# Side-chain replacements at an antibody interface with a Thalassospira CdiI protein

The starting design was an antibody Fv modelled against a CdiI immunity protein domain-containing protein from Thalassospira.

Target sequence: MAGGEMMVPDWPGRIVGDEGHDRIAACLVLDIQNAPEWAQIVLDRVDAIINGSEDHWEMAMNAYILKMDAAICEIAPAYEEQDEEIVWVPSLEFRAALVAWIEQIDQSTG

Starting design: VH: QVQLQESGPGLVKPSQTLSLTCSFSGFSFNILGSASGWIRQPSGKGLEWLAHINFVDYARYNPSLKSRLTISKDTSKNQVSLKITSVTAADTAVYFCAHNLQQGSLSYYWGQGTLVTVSS VL: DIQMTQSTSSLSASVGDRVTITCRASQSISNLLNWYQQKPGKAVKLLIYYADRLQSGVPSRFSGSGSGTDYTLTISSLQQEDFATYFCQQNSNPHPTFGQGTKLEIK

Here is the predicted structure of the unmutated complex.
């Protein structure tokens, strides 16, 4: 923040203030970050769910735990001290946000 | 570039508190989304996770040791510390600190380890 | 807790051998598994992450495979410097756990 630019997640249809969208955005900033290889691993896992290659998976990260099936992405706090509720968002919404985030990462390296 | 250095007492008597410090250099400690932690290895045995502390000071502990462990972070000094109370000979081990940026890219940075011996 | 089991505690092998080391999780971990190398007096080194991704700077003779609960580290042609202890570790849930280790010794 101070002394540098911070990317803010932005994707088609994002509503700032929507609890689910804001949680997706927090997950992108905190757990995906500016890490293109990691972002692509996560996208490949999301695509495996959506295309039916897998039916369910779980992934624990430093801020959030993701649980996903083809319809629903659950985003839960990873630590007991986090005073945040679990949110559920459409898996396609998470995918759209992640794809846009990857594009933002690519543009920020120029 | 990133370097982690453990510092510990070397020798601790049974029933005392073991205190360890990990100092980071080569980056800003205030990296959003990161976590730091401690792992130990008793002689001739496997690695045992002890604790993690994340970028906002939330901590997670190995359940079998939780009642004796306290992890803390001092961002102004770029340090993570671990305390283990009521030590016994079973706490003799090499202690490593580690740091990661994402859980899935876990533990890119490890310290060299510091030996702590619990002996009368 | 997710328990990680390395059923073989030690292996003897010669330079040039192909070596496999196995690791089993008590439940599916969705490829969230790392392999580490530890040599006496040295820091622990990450070899493989996400079950099959080679860490930067690690020789290509190392590879990982597996899915679900069963994972394998393979060294395709063993070199003198590969004699070490190898550990798996799961990151699927927020409580990381490690296998007991497999010590690879000179035959």
């Amino acid at each position: 923040m101070a002394g540098g630019e911070m990317m803010v997640p932005d994707w088609p249809g994002r509503i700032v203030g929507d609890e689910g969208h804001d949680r997706i955005a927090a997950c992108l900033v905190l757990d995906i970050q500016n890490a293109p290889e990691w972002a692509q691993i996560v996208l490949d896992r999301v695509d495996a769910i959506i295309n039916g290659s897998e039916d369910h998976w779980e992934m624990a990260m430093n801020a959030y735990i993701l649980k996903m099936d083809a319809a629903i992405c659950e985003i839960a706090p990873a630590y007991e001290e986090q005073d945040e509720e679990i949110v559920w968002v459409p898996s396609l919404e998470f995918r759209a946000a992640l794809v846009a985030w990857i594009e933002q990462i690519d543009q920020s390296t120029g | 570039q990133v370097q982690l250095q453990e510092s510990g007492p070397g020798l601790v008597k049974p029933s005392q508190t073991l205190s360890l410090t990990c100092s980071f250099s080569g980056f800003s400690f205030n990296i959003l989304g990161s976590a730091s932690g401690w792992i130990r290895q008793p002689s001739g045995k496997g690695l045992e996770w002890l604790a993690h502390i994340n970028f906002v000071d939330y901590a997670r502990y190995n359940p079998s040791l939780k009642s004796r462990l306290t992890i803390s972070k001092d961002t102004s000094k770029n340090q993570v510390s671990l305390k283990i109370t009521s030590v016994t000979a079973a706490d003799t081990a090499v202690y490593f600190c580690a740091h990661n940026l994402q859980q899935g890219s876990l533990s890119y940075y490890w310290g060299q380890g510091t030996l702590v011996t619990v002996s009368s | 807790d997710i328990q990680m089991t390395q059923s073989t505690s030690s292996l003897s092998a010669s330079v040039g051998d192909r070596v496999t080391i196995t690791c089993r999780a008590s439940q599916s971990i969705s490829n969230l598994l790392n392999w580490y190398q530890q040599k006496p007096g040295k820091a622990v080194k990450l070899l493989i992450y996400y079950a099959d991704r080679l860490q930067s700077g690690v020789p290509s003779r190392f590879s990982g495979s597996g899915s679900g609960t069963d994972y394998t580290l393979t060294i395709s042609s063993l070199q003198q410097e590969d004699f070490a202890t190898y550990f798996c570790q799961q990151n699927s849930n927020p409580h990381p756990t490690f296998g007991q280790g497999t010590k690879l010794e000179i035959k």

All structures and effects described here were predicted by a structural model and remain unverified by experiment. Binder residues carry the prefix H: (heavy) or L: (light), target residues carry none, and numbering runs sequentially along each chain.

CDR-H2 lay against A78, Y79, E81 and Q82, with H:F55 reaching L30 and A63. CDR-H1 and CDR-H3 hydrogen-bonded to N62, and CDR-H3 also met Q33, W38 and M61. The light chain covered helical residues I41 and R45 and strand residue M59.

## The CDR3 loops and neighbouring contacts

For this binder, H:Q103M with L:S30H was predicted to be binding-neutral. The methionine kept the contact with M61 and added N62, while the histidine rested against R45 and W57 in place of a backbone hydrogen bond to R45. The starting sequence remained the working design, which changed only when a candidate improved on it.

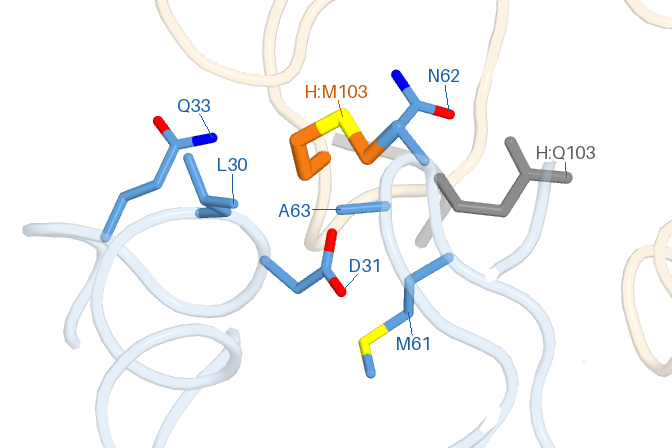
H:Q103M near D31, M61 and N62, with the old binder laid onto the new pose (old side chain gray, new orange, target residues blue). These views use one predicted model apiece and draw its polar contacts as dashes; the discussion ignores those that don't recur across predictions.

The candidate carrying H:Q103T and L:S92I was computed to be affinity-neutral. The threonine stayed against M61 and added hydrogen bonds to D31 and N62. The isoleucine, replacing a loosely engaged serine, leaned on E58 and paired its backbone with that of A60. These added contacts did not explain the flat result.

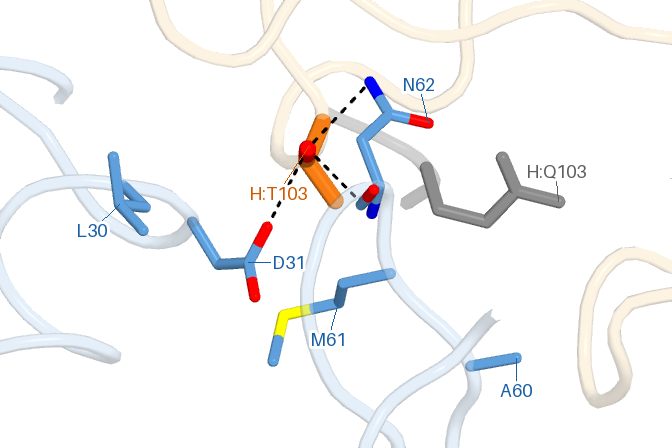
H:Q103T beside D31, M61 and N62.

In predicted binding, L:S30E with L:S92Y was neither a gain nor a loss. The glutamate exchanged the backbone hydrogen bond to R45 for a salt bridge, and the tyrosine lay against E58. The cost of desolvating the charges may have offset their attraction.

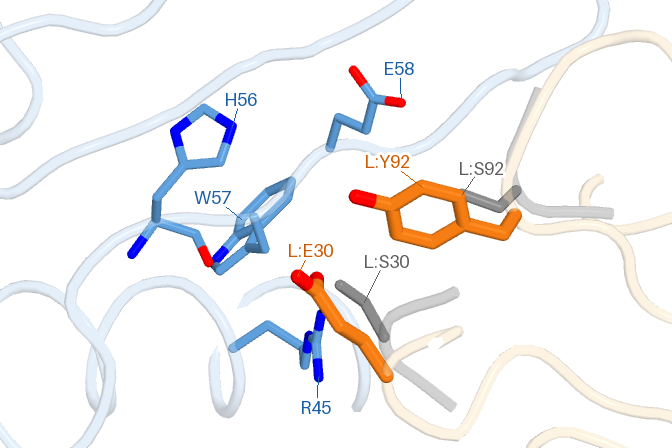
L:S30E and L:S92Y with R45, H56, W57 and E58.

Under L:N93I, the modelled affinity did not move appreciably. The asparagine had grazed E58 and A60, whereas the isoleucine settled against both and M59. Hydrogen bonds from H:A59 to E81 and H:N100 to N62 disappeared, possibly cancelling that gain.

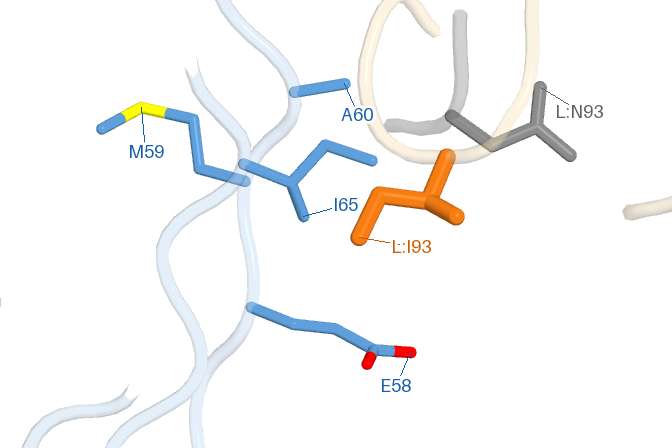
L:N93I beside E58, M59, A60 and I65.

With H:N100T and H:Q102L, the binder's predicted hold was essentially unchanged. H:T100 lost the hydrogen bond to N62 and H:L102 left Q33 and W38, although the H:L32 backbone gained a bond to Q33. Neither original side chain appeared essential.

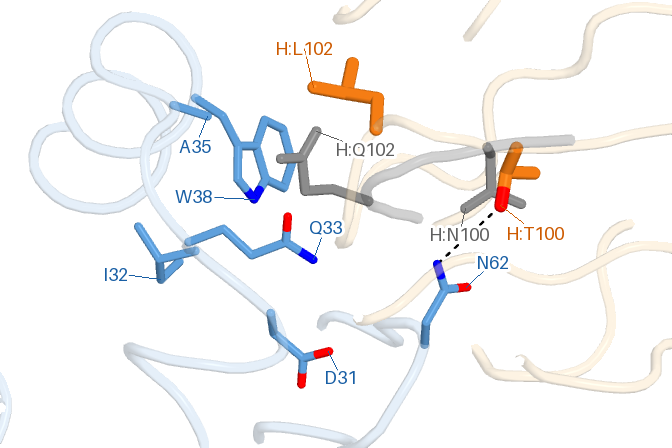
H:N100T and H:Q102L near Q33, W38 and N62.

## CDR-H2 and the light-chain face

H:Y58N with H:Q102Y was expected to be neutral for binding. The asparagine still met Y79, E81 and Q82 but lacked the hydrogen bond to the E81 backbone. H:Y102 retained Q33 without W38, and the H:L32 backbone again bonded to Q33.

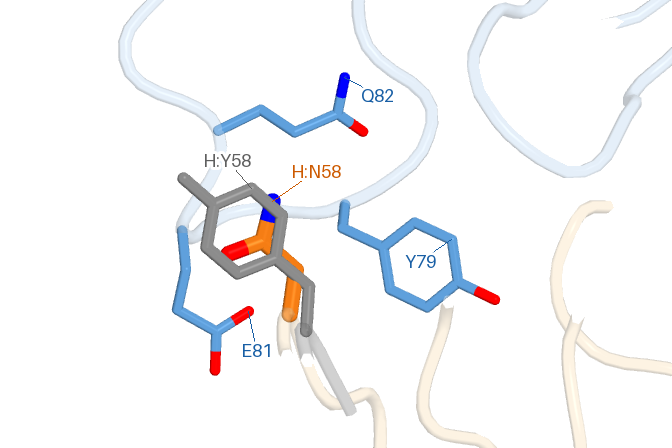
H:Y58N beside Y79, E81 and Q82.

The pair H:R60E and H:S105N was predicted to be affinity-reducing. The glutamate remained against Y79 but lost the arginine's hydrogen bond to the A78 backbone, while H:N105, like the serine, only brushed W38. Elsewhere, H:Q103 left M61 and L:N93 met I65. Exchanging a donor for a negative charge near E80 and E81 was a plausible cause, though it was not isolated.

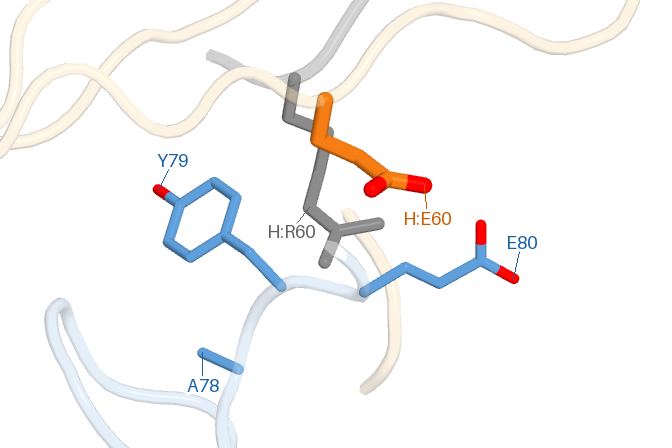
H:R60E with A78, Y79 and E80.

In modelled binding, L:N31Y with L:P94V was an improvement over the working design. The tyrosine reached R45 from a previously disengaged position, and the valine fitted against I65, which the proline had only skimmed. H:Q103 also met W38, and L:S92 bonded to the E58 backbone. Aromatic rings suit arginine's flat guanidinium group and valine suits an aliphatic neighbour, so either replacement could have contributed. Both were carried forward.

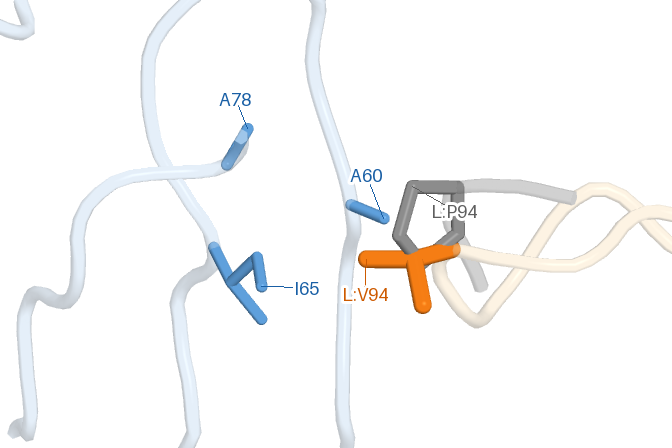
L:P94V among A60, I65 and A78.

Under H:A59M and H:R60M, the computed affinity moved downward. H:M59 lost the backbone bond to E81, H:M60 kept Y79 but lost the bond to A78, and H:Q103 left W38. Both candidates lacking H:R60 thus fared worse, suggesting that its hydrogen-bond donor mattered, although each carried a second replacement.

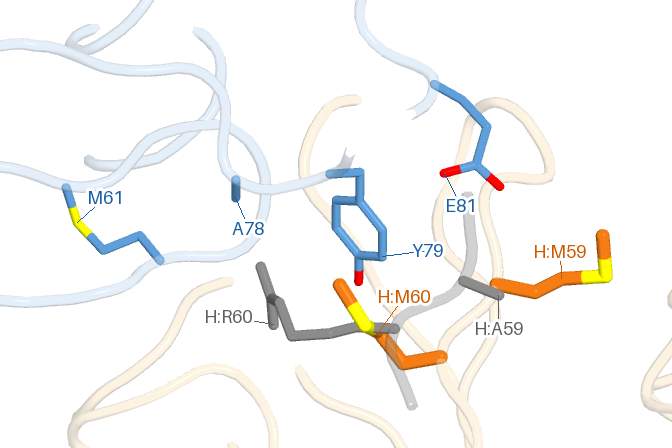
H:A59M and H:R60M with M61, A78, Y79 and E81.

In the H:V56L candidate, the predicted hold on the target was about the same. Neither side chain engaged the target consistently. H:Q103 gained contact with D31 and the H:A59 bond to E81 lapsed, again suggesting that this bond was dispensable.

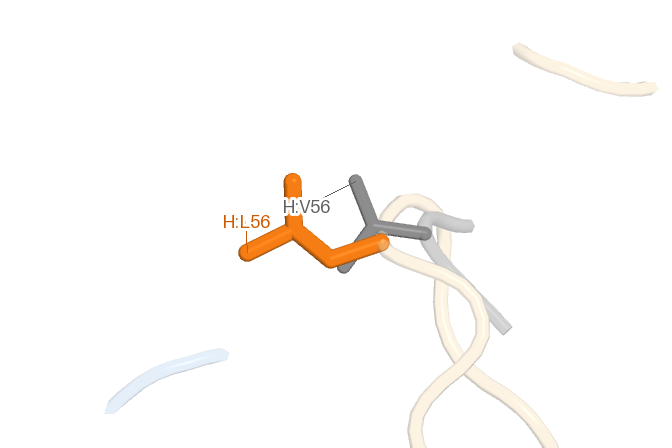
H:V56L, with no target residue close enough to be drawn.

For this binder, L:L32N was predicted to help binding, and it was retained. The leucine had rested on M59, whereas the asparagine hydrogen-bonded to the E58 backbone. L:S30 also bonded to that backbone and settled against W57 and E58. A small amide probably suited the strand's available backbone groups, outweighing the loss of the L:Y49 contacts with E37 and the L:Y50 hydrogen bond to R45.

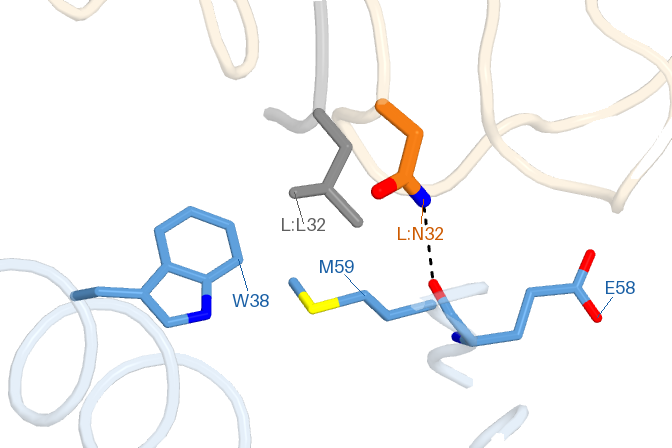
L:L32N beside W38, E58 and M59.

H:A59K was computed to be affinity-neutral. The bond to E81 came from the backbone and persisted, and the lysine formed no salt bridge despite the nearby acid. L:Y49 regained its bond to E37 without evident benefit.

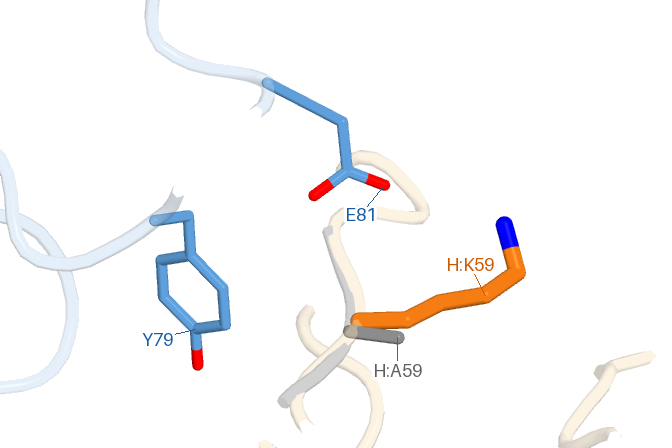
H:A59K near Y79 and E81.

In predicted binding, L:S92W with L:N93I was a step backward from the working design. The tryptophan kept a hydrogen bond to E58 and lay against it, while L:I93 remained marginal, like the asparagine. H:F55 gained A63, but L:V94 lost I65 and H:A59 lost its bond to E81. Because L:N93I and other large residues at L:92 had been tolerated earlier, any crowding was probably specific to this combination or to the updated light chain.

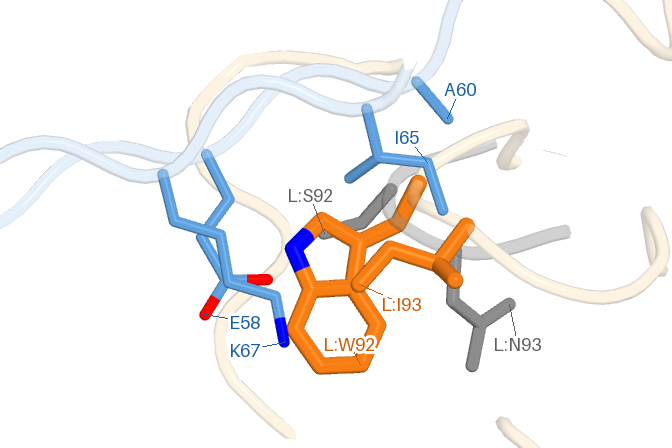
L:S92W and L:N93I with E58, A60, I65 and K67.

## The N62 loop and the W38 to R45 helix

Under H:A59K and H:Q103G, the expected affinity stayed about level. The lysine again preserved the backbone bond to E81. The glycine gave up contact with M61 but hydrogen-bonded to N62 through its backbone, and H:L32 reached M6. Together with the methionine and threonine candidates, this suggested that H:103 was permissive.

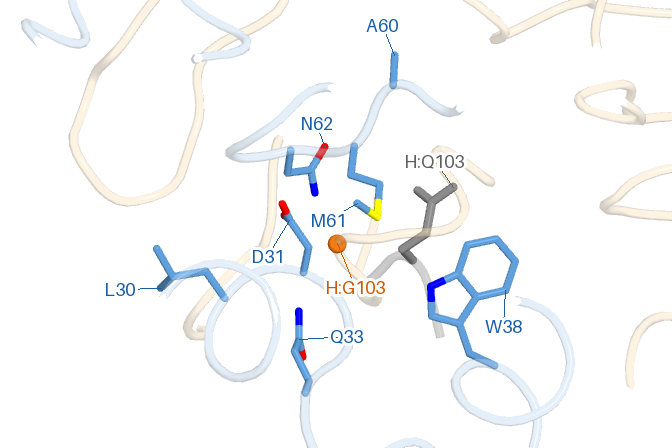
H:Q103G near D31, W38, M61 and N62.

With H:Y58Q and L:R53K, the modelled hold on the target was much as before. The glutamine kept Y79 and Q82 but not E81, and the lysine met I41 as the arginine had, presumably through a similar aliphatic stem. The H:L32 bond to Q33 and the L:S30 contact against E58 were lost at no clear cost.

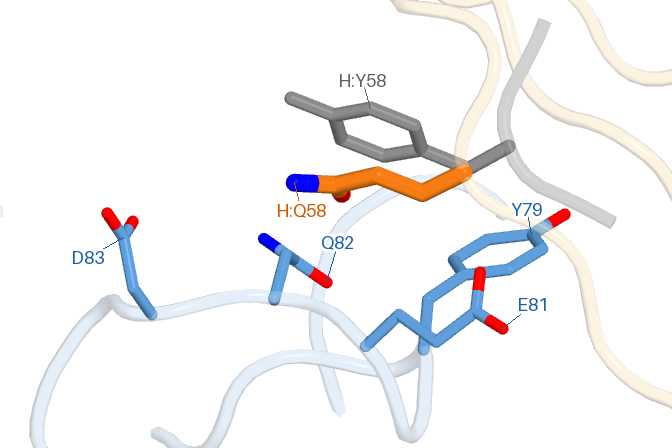
H:Y58Q beside Y79, E81, Q82 and D83.

L:Y50F with L:N91Y was predicted to hinder binding. The phenylalanine stayed against W38, I41 and R45 but left M59 and, lacking a hydroxyl, touched W57 without hydrogen-bonding to it. L:Y91, replacing an asparagine that had grazed A60, met M59, as did L:N32. L:S30 no longer lay against E58, and backbone bonds formed from L:S30 to W57 and H:L101 to Q33. Either the missing hydroxyl or the added bulk could have been responsible.

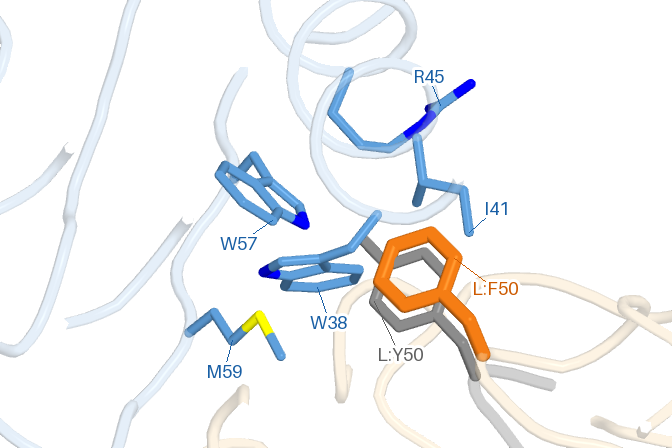
L:Y50F among W38, I41, R45, W57 and M59.

The pair H:F55L and H:G104Q was computed to be affinity-enhancing, and both entered the working design. The leucine gave up the phenylalanine's contact with L30, and the glutamine, like the glycine, only skimmed W38. H:L32 came to rest against Q33, but the contacts offered no clear explanation, and neither replacement could be credited alone.

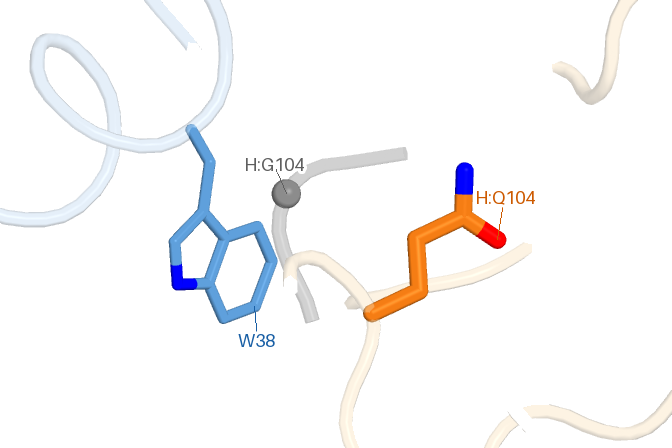
H:G104Q near W38, with the old binder laid onto the new pose.

In predicted binding, L:Y31G was a large step backward. The tyrosine had lain against R45 and E54 and hydrogen-bonded to E54, whereas the glycine made no lasting contact. H:L32 also lost its contact against Q33, and a new backbone bond between L:S92 and A60 did not compensate. This single replacement pointed to the tyrosine as an anchor, although glycine's flexibility may have added to the loss.

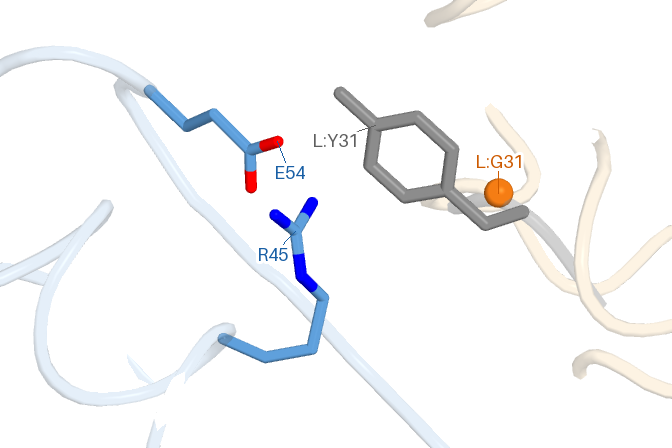
L:Y31G with R45 and E54.

## The interface as a whole

The best design combined L:N31Y, L:L32N, L:P94V, H:F55L and H:G104Q. It was predicted to bind far better than the start, with a confidently modelled interface.

Final design: VH: QVQLQESGPGLVKPSQTLSLTCSFSGFSFNILGSASGWIRQPSGKGLEWLAHINLVDYARYNPSLKSRLTISKDTSKNQVSLKITSVTAADTAVYFCAHNLQQQSLSYYWGQGTLVTVSS VL: DIQMTQSTSSLSASVGDRVTITCRASQSISYNLNWYQQKPGKAVKLLIYYADRLQSGVPSRFSGSGSGTDYTLTISSLQQEDFATYFCQQNSNVHPTFGQGTKLEIK

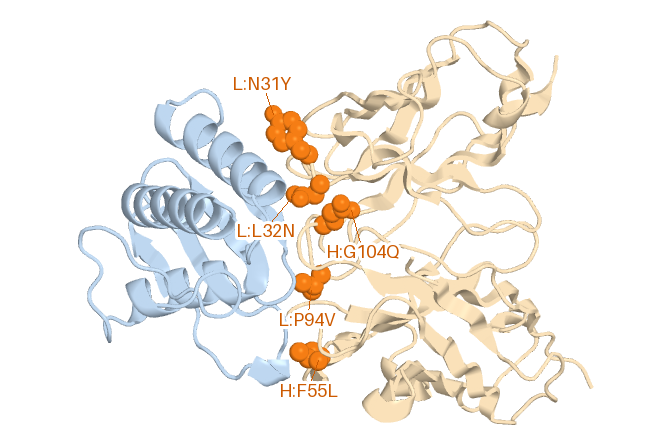
The final complex, with the target pale blue, the binder pale orange and side chains that differ from the start as orange spheres.

The predictions favored a light chain spanning the target's R45 helix and E58 strand. The clearest preferences were tyrosine at L:31, against R45 and E54, and a small amide at L:32, bonded to the E58 backbone. Paired replacements gave weaker support to valine at L:94 against I65, tyrosine at L:50 bonded to W57, and arginine at H:60 bonded to the A78 backbone beside Y79. H:L55 and H:Q104 were favored together, for unclear reasons.

Extra contacts from replacements at H:103 or L:30 brought no predicted gain, and H:58 tolerated amides in place of its ring. The predictions argued most strongly against removing the L:31 side chain. They also disfavored combinations that placed glutamate or methionine at H:60, paired L:F50 with L:Y91, or put L:W92 beside L:I93.